Residue replacements in a nanobody designed against FliS

The target is the flagellar secretion chaperone FliS from Bacillota.

Target sequence: MFKENNPYKRYRQTQVETAGPLELIIMLYDGAIRFCNQAKLAIEEKNLNQANQMLQRAQDIIDELNINLNMEAGEIAVNLRSLYQFISTKLVEANIKKDLTLLNQMIALLTDLRSSWVELQSSQKQVASVGE

Starting nanobody, numbered sequentially along the chain: QVQLVESGGGLVQAGGSLRLSCTASGRTSGILLMAWFRQAPGKEREFLATVLWGSGHAYYMDSVKGRFTISRDKGKNTVYLQMDSLKPEDTAVYYCTATIYSGGLRSYWGQGTQVTVSS

Computed backbone of the complex, before any changes:
Amino acid sequence: MFKENNPYKRYRQTQVETAGPLELIIMLYDGAIRFCNQAKLAIEEKNLNQANQMLQRAQDIIDELNINLNMEAGEIAVNLRSLYQFISTKLVEANIKKDLTLLNQMIALLTDLRSSWVELQSSQKQVASVGE
Amino acid sequence: QVQLVESGGGLVQAGGSLRLSCTASGRTSGILLMAWFRQAPGKEREFLATVLWGSGHAYYMDSVKGRFTISRDKGKNTVYLQMDSLKPEDTAVYYCTATIYSGGLRSYWGQGTQVTVSS
Repeated sequence: MFKENNPYKRYRQTQVETAGPLELIIMLYDGAIRFCNQAKLAIEEKNLNQANQMLQRAQDIIDELNINLNMEAGEIAVNLRSLYQFISTKLVEANIKKDLTLLNQMIALLTDLRSSWVELQSSQKQVASVGE
Repeated sequence: QVQLVESGGGLVQAGGSLRLSCTASGRTSGILLMAWFRQAPGKEREFLATVLWGSGHAYYMDSVKGRFTISRDKGKNTVYLQMDSLKPEDTAVYYCTATIYSGGLRSYWGQGTQVTVSS
């Protein structure tokens, strides 16, 4: 009957359940980037319902990143929170206008941010190995 | 732990330019990004621009895009804000901030530098 054979969805679900904090963040970025790329293709094909659905899913991931930021001291992650709010606002604008230029800019920003997290993940693993 | 020191603020006429700098010292490994905020009297802090520490790529809010340029020098642990075409509305205390990941995500703030744009 229904057979969900989406390797990405199963992979994400498994990784989220067993991933550490940095791995979870990187997987959320991957999801957001994937949905943005799917929206880009949908806009190019003039499938506006699909484009809207994919951008809404990307925005949901950005909102999840924003909600889950630790605000314990009120200072923690304020600039990152502001950057997520900027991305969310620009994705809404891109969706309303079906603006591929703006969407490409947000894909580039998300990709750039993802790379920064990956670099930090590698540095954290190296420090832990040395300290052992 | 991490200290941020801003400099370069001052009084300037409308249409003029200023360059702010901010140097990070202490345990600066793990910088994800550095950013500039400002706060005018009676207003909430406003995010202006960020630079990703690894790539050096910069991102701007619409209010300053085209007039402000953020950049960084990794070797000096310094971020800059070049402010051109200044308006009286740009009058504020400008704050440098760094977001660092080291076992957790933390933001550090400088004490701020006053920028005053006279009309």

All structures are predictions, and the effect of each change on binding is assessed by calculation, not by measurement.

Trial 1 makes the replacement T97Y in CDR3 of the nanobody, where threonine hydrogen-bonds to and packs against the target's N79. The calculation strongly disfavors it relative to the starting design, which remains the baseline. The variant has no reliably modelled binding position. A tyrosine ring is probably too large for a site where a short polar side chain meets the target's helix.

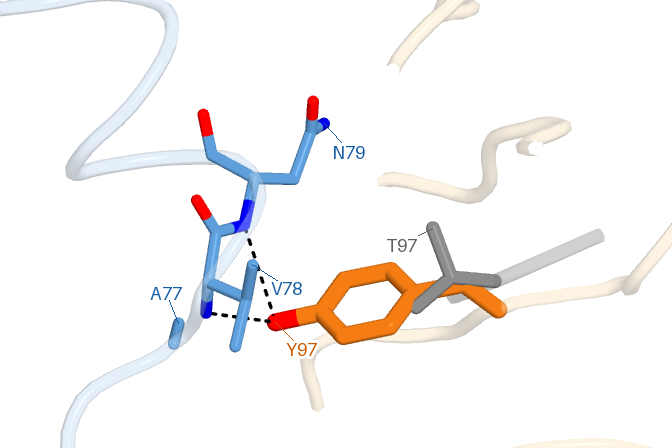
T97Y near target A77, V78 and N79, with the old side chain in gray, the new one in orange and target residues in blue. Only one of the repeated predictions is pictured each time, with dashes for its possible hydrogen bonds; the discussion ignores those that don't recur across predictions.

Trial 2 combines G30P in CDR1 with T50N in CDR2. G30 only grazes target L120, while T50 rests against target L83. The predicted effect is strongly negative, and the pair is discarded. No dependable complex emerges. Proline may restrict the CDR1 backbone, or asparagine may be too polar a neighbor for L83, but the two effects cannot be separated.

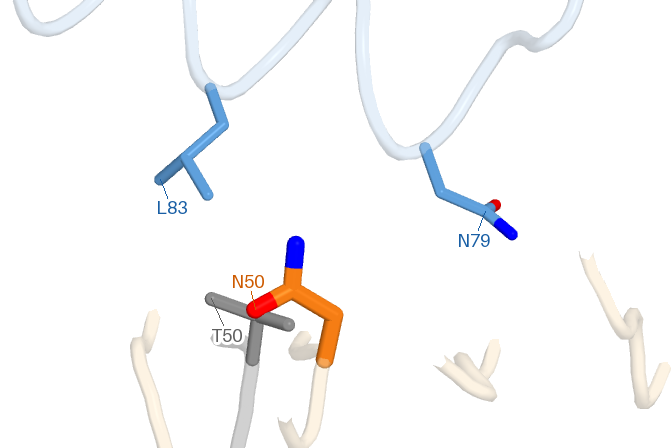
T50N with target N79 and L83.

Trial 3 introduces L105F and S107T in CDR3. L105 packs against target W117, and S107 touches target I76 and hydrogen-bonds to N79. This variant is inferior by the score and is not kept. F105 reaches target L69 and L80 as well as W117, while T107 hydrogen-bonds to the I76 backbone but no longer to N79. The nanobody's L32 also loses target L120. The broader hydrophobic contact at position 105 may not make up for these losses.

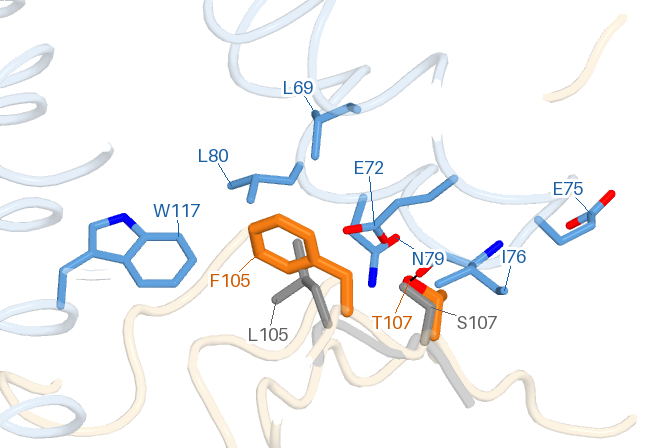
L105F and S107T with target L69, I76, N79, L80 and W117.

Trial 4 pairs H57N in CDR2 with L105I. H57 packs against target D112 and forms a hydrogen bond with it, and L105 lies on target W117. The calculation favors the pair, which becomes the baseline. N57 preserves both interactions with D112, and I105 adds target L69 to its W117 contact. A compact amide may suit the aspartate better, or the branched isoleucine may fit the hydrophobic patch better; this trial does not distinguish them.

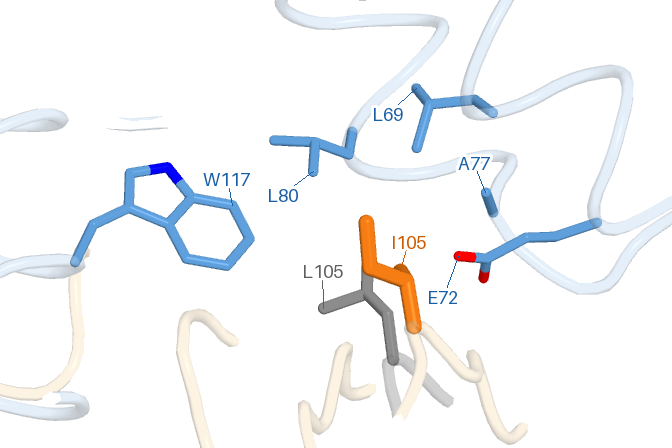
L105I with target L69, A77, L80 and W117.

Trial 5 tests S55T in CDR2 and T99S in CDR3. The original hydroxyls hydrogen-bond to target D112 and N79, respectively. The predicted effect is negative, so the baseline stands. S99 keeps its bond, but T55 merely brushes D112 and S115. Elsewhere, the nanobody's F37, F47 and Y101 gain packing contacts, while its L32 loses target L120. The missing bond to D112 is a plausible cause, perhaps because the added methyl group turns the hydroxyl away.

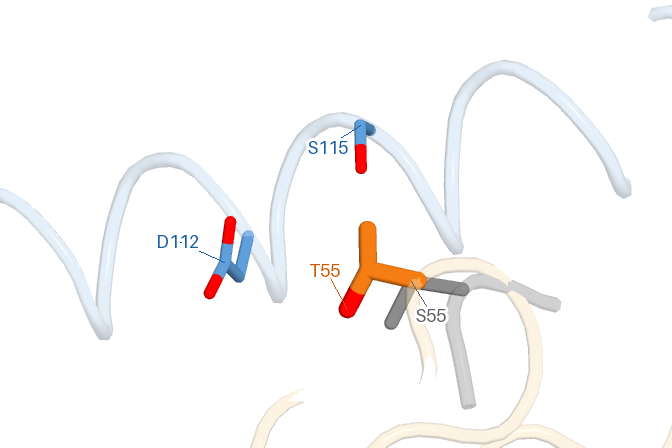
S55T with target D112 and S115.

Trial 6 makes S29L in CDR1 and G54N in CDR2. S29 has no persistent contact with the target, and G54 lies just within reach of target E119. The variant is superior by the score, and both replacements enter the baseline. L29 still makes no lasting contact, whereas N54 packs against E119. The framework residues F37 and F47 also gain contacts with target S82 and L83, respectively. A side chain at position 54 probably extends the interface along the helix, although an indirect contribution from L29 is possible.

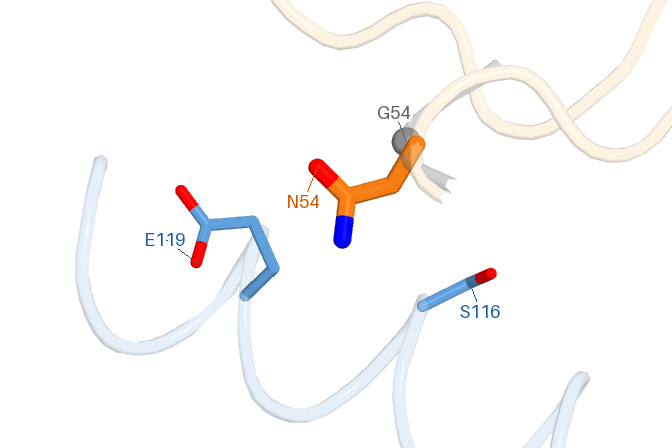
G54N with target S116 and E119.

Trial 7 combines L32V in CDR1 with S55K. L32 sits among target L80, S116, W117 and L120, and S55 hydrogen-bonds to target D112. The pair is strongly disfavored by the calculation and is dropped. The shorter V32 retains only W117. K55 packs against D112 without forming a hydrogen bond or salt bridge, despite its complementary charge. An underfilled hydrophobic site and a lost polar contact could each contribute.

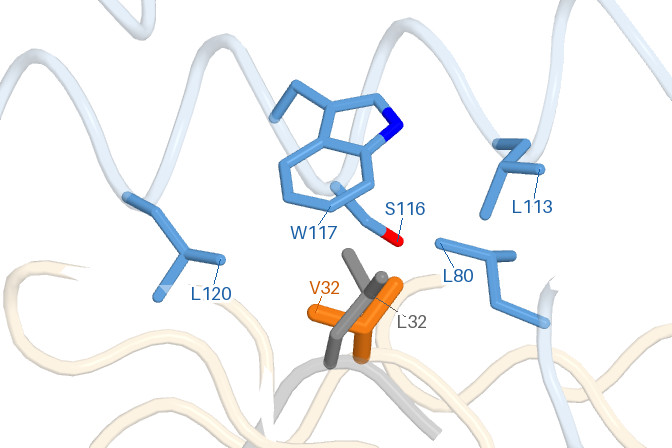
L32V with target L80, S116, W117 and L120.

Trial 8 places A98V and Y101D in CDR3. A98 is in marginal contact with target N79, while Y101 packs against target L22, W117 and Q124. By the score, the result is far inferior to the baseline, which is retained. The model cannot place this variant with confidence. Exchanging an aromatic ring for a short, charged side chain beside leucine and tryptophan is likely costly, though the bulkier V98 may also interfere.

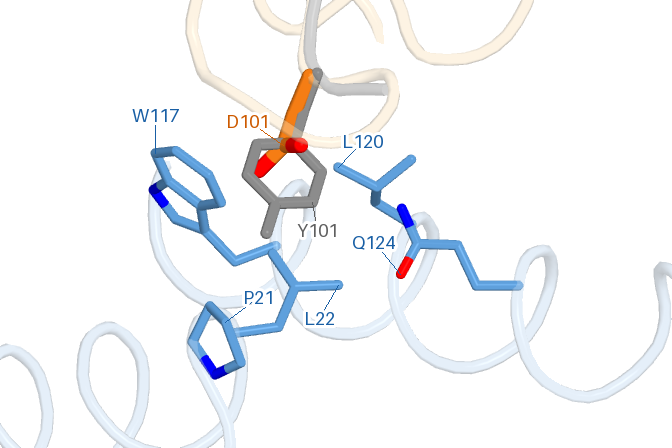
Y101D with target L22, W117, L120 and Q124.

Trial 9 makes the single replacement Y59K in CDR2. The tyrosine packs against target L109 and hydrogen-bonds to D112. The predicted effect is large and negative, and Y59 stays. The position of the nanobody on the target becomes uncertain. Although lysine could in principle pair with D112, a flexible, charged side chain may be poorly accommodated beside the hydrophobic L109.

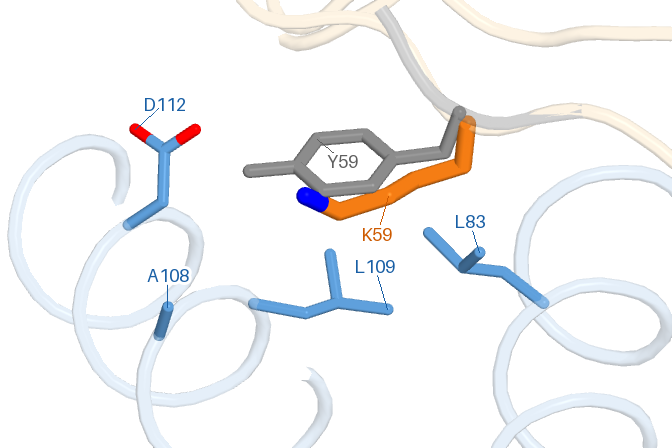
Y59K, overlaid on the earlier design's pose, with target L83, A108, L109 and D112.

Trial 10 tests N54I together with the reversion I105L. N54 packs against target E119, and in the current baseline I105 contacts target L69, L80 and W117. The variant is about level by the score and is not adopted. I54 still packs against E119, while L105 keeps only W117. Unless opposing effects cancel, position 54 does not need a polar side chain, and the wider reach of I105 adds little.

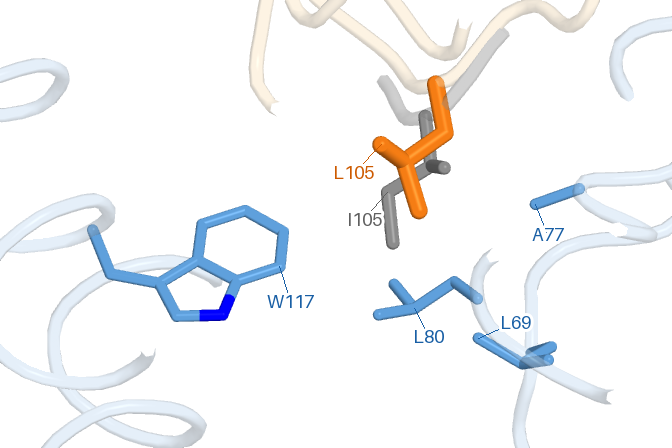
I105L with target L69, A77, L80 and W117.

Trial 11 combines S55A and Y59F, removing hydroxyl groups that each hydrogen-bond to target D112; Y59 also packs against L109. The calculation strongly disfavors this variant, and neither replacement is carried forward. No convincing binding arrangement is found. A carboxylate enclosed at an interface generally needs hydrogen-bond donors, so D112 may be left poorly satisfied, but the share of each replacement is unresolved.

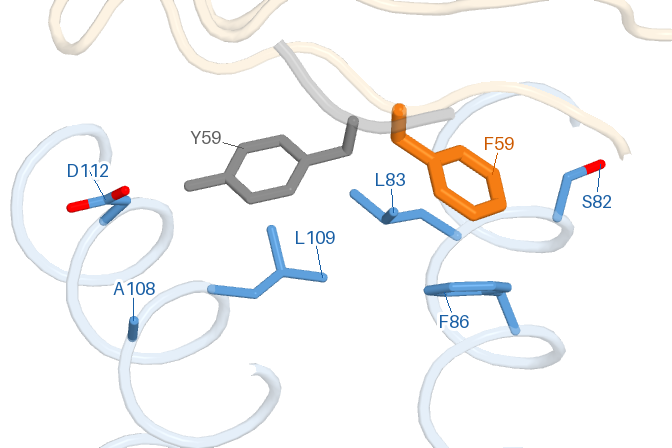
Y59F with target L83, F86, L109 and D112.

Trial 12 makes I105L alone, again replacing the isoleucine that touches target L69, L80 and W117. The predicted effect is essentially neutral, and the baseline keeps I105. Leucine contacts L80 and W117 but not L69. The two aliphatic residues appear interchangeable here, which suggests that the gain in trial 4 owes more to H57N, although that replacement is not tested alone.

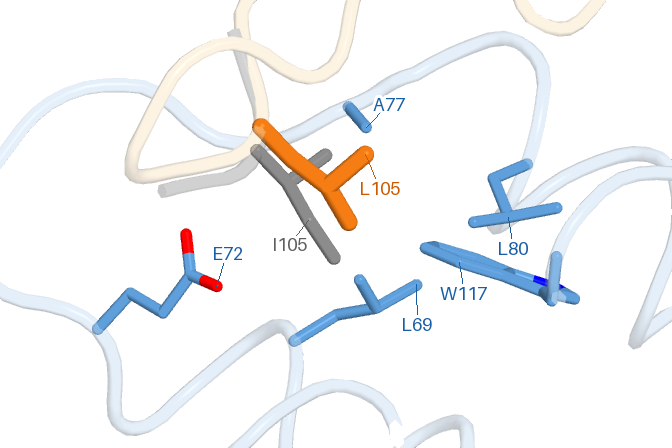
I105L with target L69, E72, A77, L80 and W117.

Trial 13 introduces Y59V, removing the ring that lies against target L109 and the hydroxyl that bonds to D112. The calculation rates it about equal to the baseline, which is unchanged. V59 has no bond to D112 but packs against target L83, F86 and L109. The nanobody's L33 gains target L80 and L83, and its L52 gains L109, while F37, F47 and Y101 lose some contacts. The small side chain seems to permit a repacking that offsets the missing hydrogen bond.

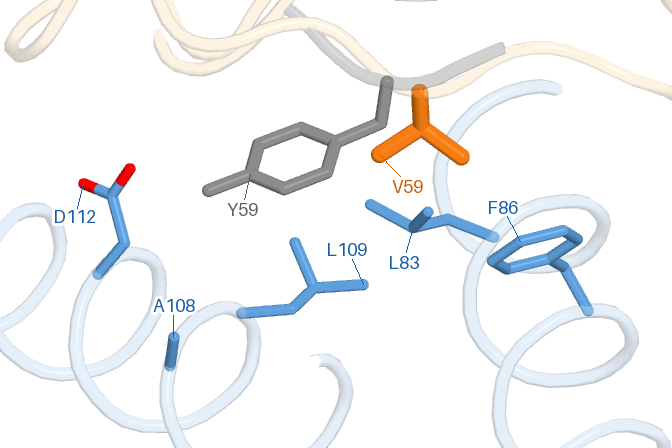
Y59V with target L83, F86, L109 and D112.

Trial 14 makes T99A, replacing a threonine that hydrogen-bonds to target N79. The predicted effect is positive, and this variant becomes the baseline. A99 scarcely contacts N79, but the backbone of the neighboring A98 now hydrogen-bonds to it. I105 gains target A77, while S107 loses a backbone hydrogen bond to target I76. The smaller residue may let CDR3 settle so that its main chain takes over the interaction with N79.

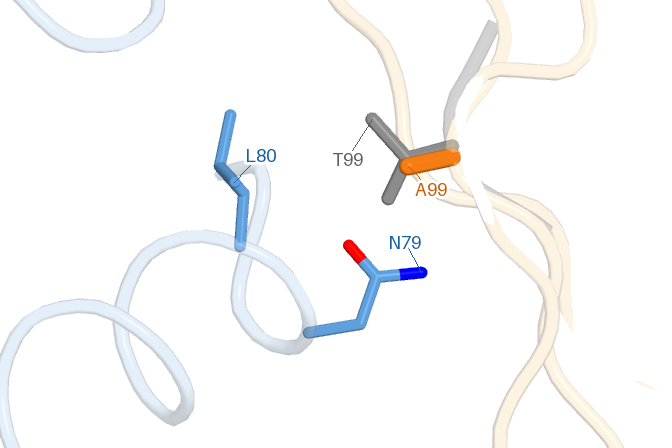
T99A with target N79 and L80.

Trial 15 tests Y59F by itself, at the tyrosine that contacts target L109 and hydrogen-bonds to D112. It is far inferior by the score and is rejected. F59 still packs against L109 but cannot bond to D112. The nanobody's L32 also loses target L80 and S116, and its F47 loses L83. Since valine is tolerated, the missing hydroxyl is not a complete explanation. Phenylalanine probably keeps a bulky ring near the carboxylate without donating a hydrogen bond or leaving room for repacking.

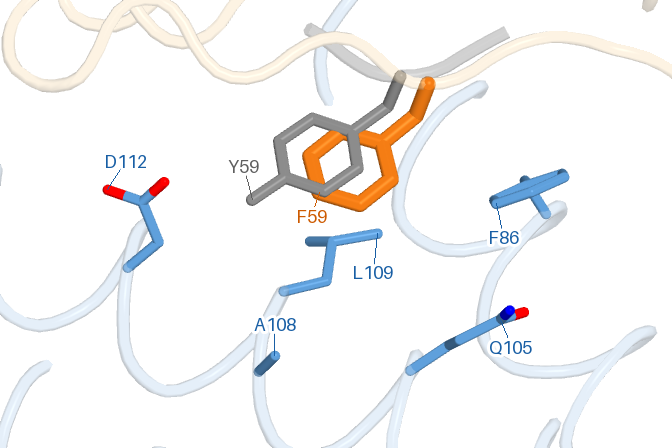
Y59F with target F86, A108, L109 and D112.

Trial 16 pairs N54K with S102R in CDR3. N54 packs against target E119, and S102 makes no sustained contact with the target. The calculation shows no clear preference, so the baseline is kept. K54 packs against E119 without a salt bridge, and R102 does not engage the target. The added positive charges appear to bring little without a specific pairing.

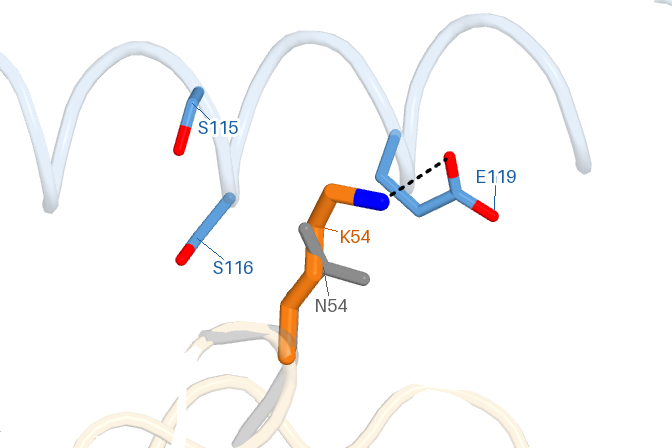
N54K with target S115, S116 and E119.

The best design overall is the product of trial 14, carrying S29L, G54N, H57N, T99A and L105I. It is far superior to the starting design by the score, and its interface is predicted with confidence.

Final sequence: QVQLVESGGGLVQAGGSLRLSCTASGRTLGILLMAWFRQAPGKEREFLATVLWNSGNAYYMDSVKGRFTISRDKGKNTVYLQMDSLKPEDTAVYYCTAAIYSGGIRSYWGQGTQVTVSS

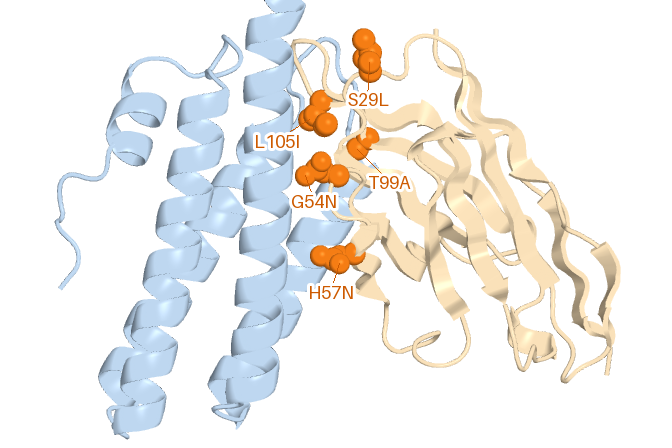
The whole final complex, with the target in pale blue, the nanobody in pale orange and side chains that differ from the start as orange spheres.

The predictions favor hydrophobic coverage of the target's helical surface around W117. The nanobody's L32 spans target L80, S116, W117 and L120, its aromatic Y101 covers L22 and W117, and either isoleucine or leucine serves at position 105. Variants with a shorter residue at 32, an acidic one at 101 or an aromatic one at 105 are disfavored, although each carries a second replacement.

At target D112, the predictions favor neutral hydrogen-bond donors, supplied by the nanobody's S55, N57 and Y59. Every variant that replaces S55 is disfavored, though none does so alone. Position 59 accepts tyrosine or, with repacking, valine, but phenylalanine and lysine are to be avoided. Position 54 appears to accept varied side chains against target E119.

Around target N79, the predictions favor small residues: T97 and S107 provide hydrogen bonds, and alanine at 99 accompanies a backbone bond from A98. Tyrosine at 97 is strongly disfavored. The nanobody's F37, F47, M61 and W109 add packing along the target helix from V78 to F86, and its D62 and R106 form salt bridges with target K90 and E75, but these positions remain untested. Overall, the predictions favor snug hydrophobic packing and well-placed hydrogen bonds over added bulk or charge.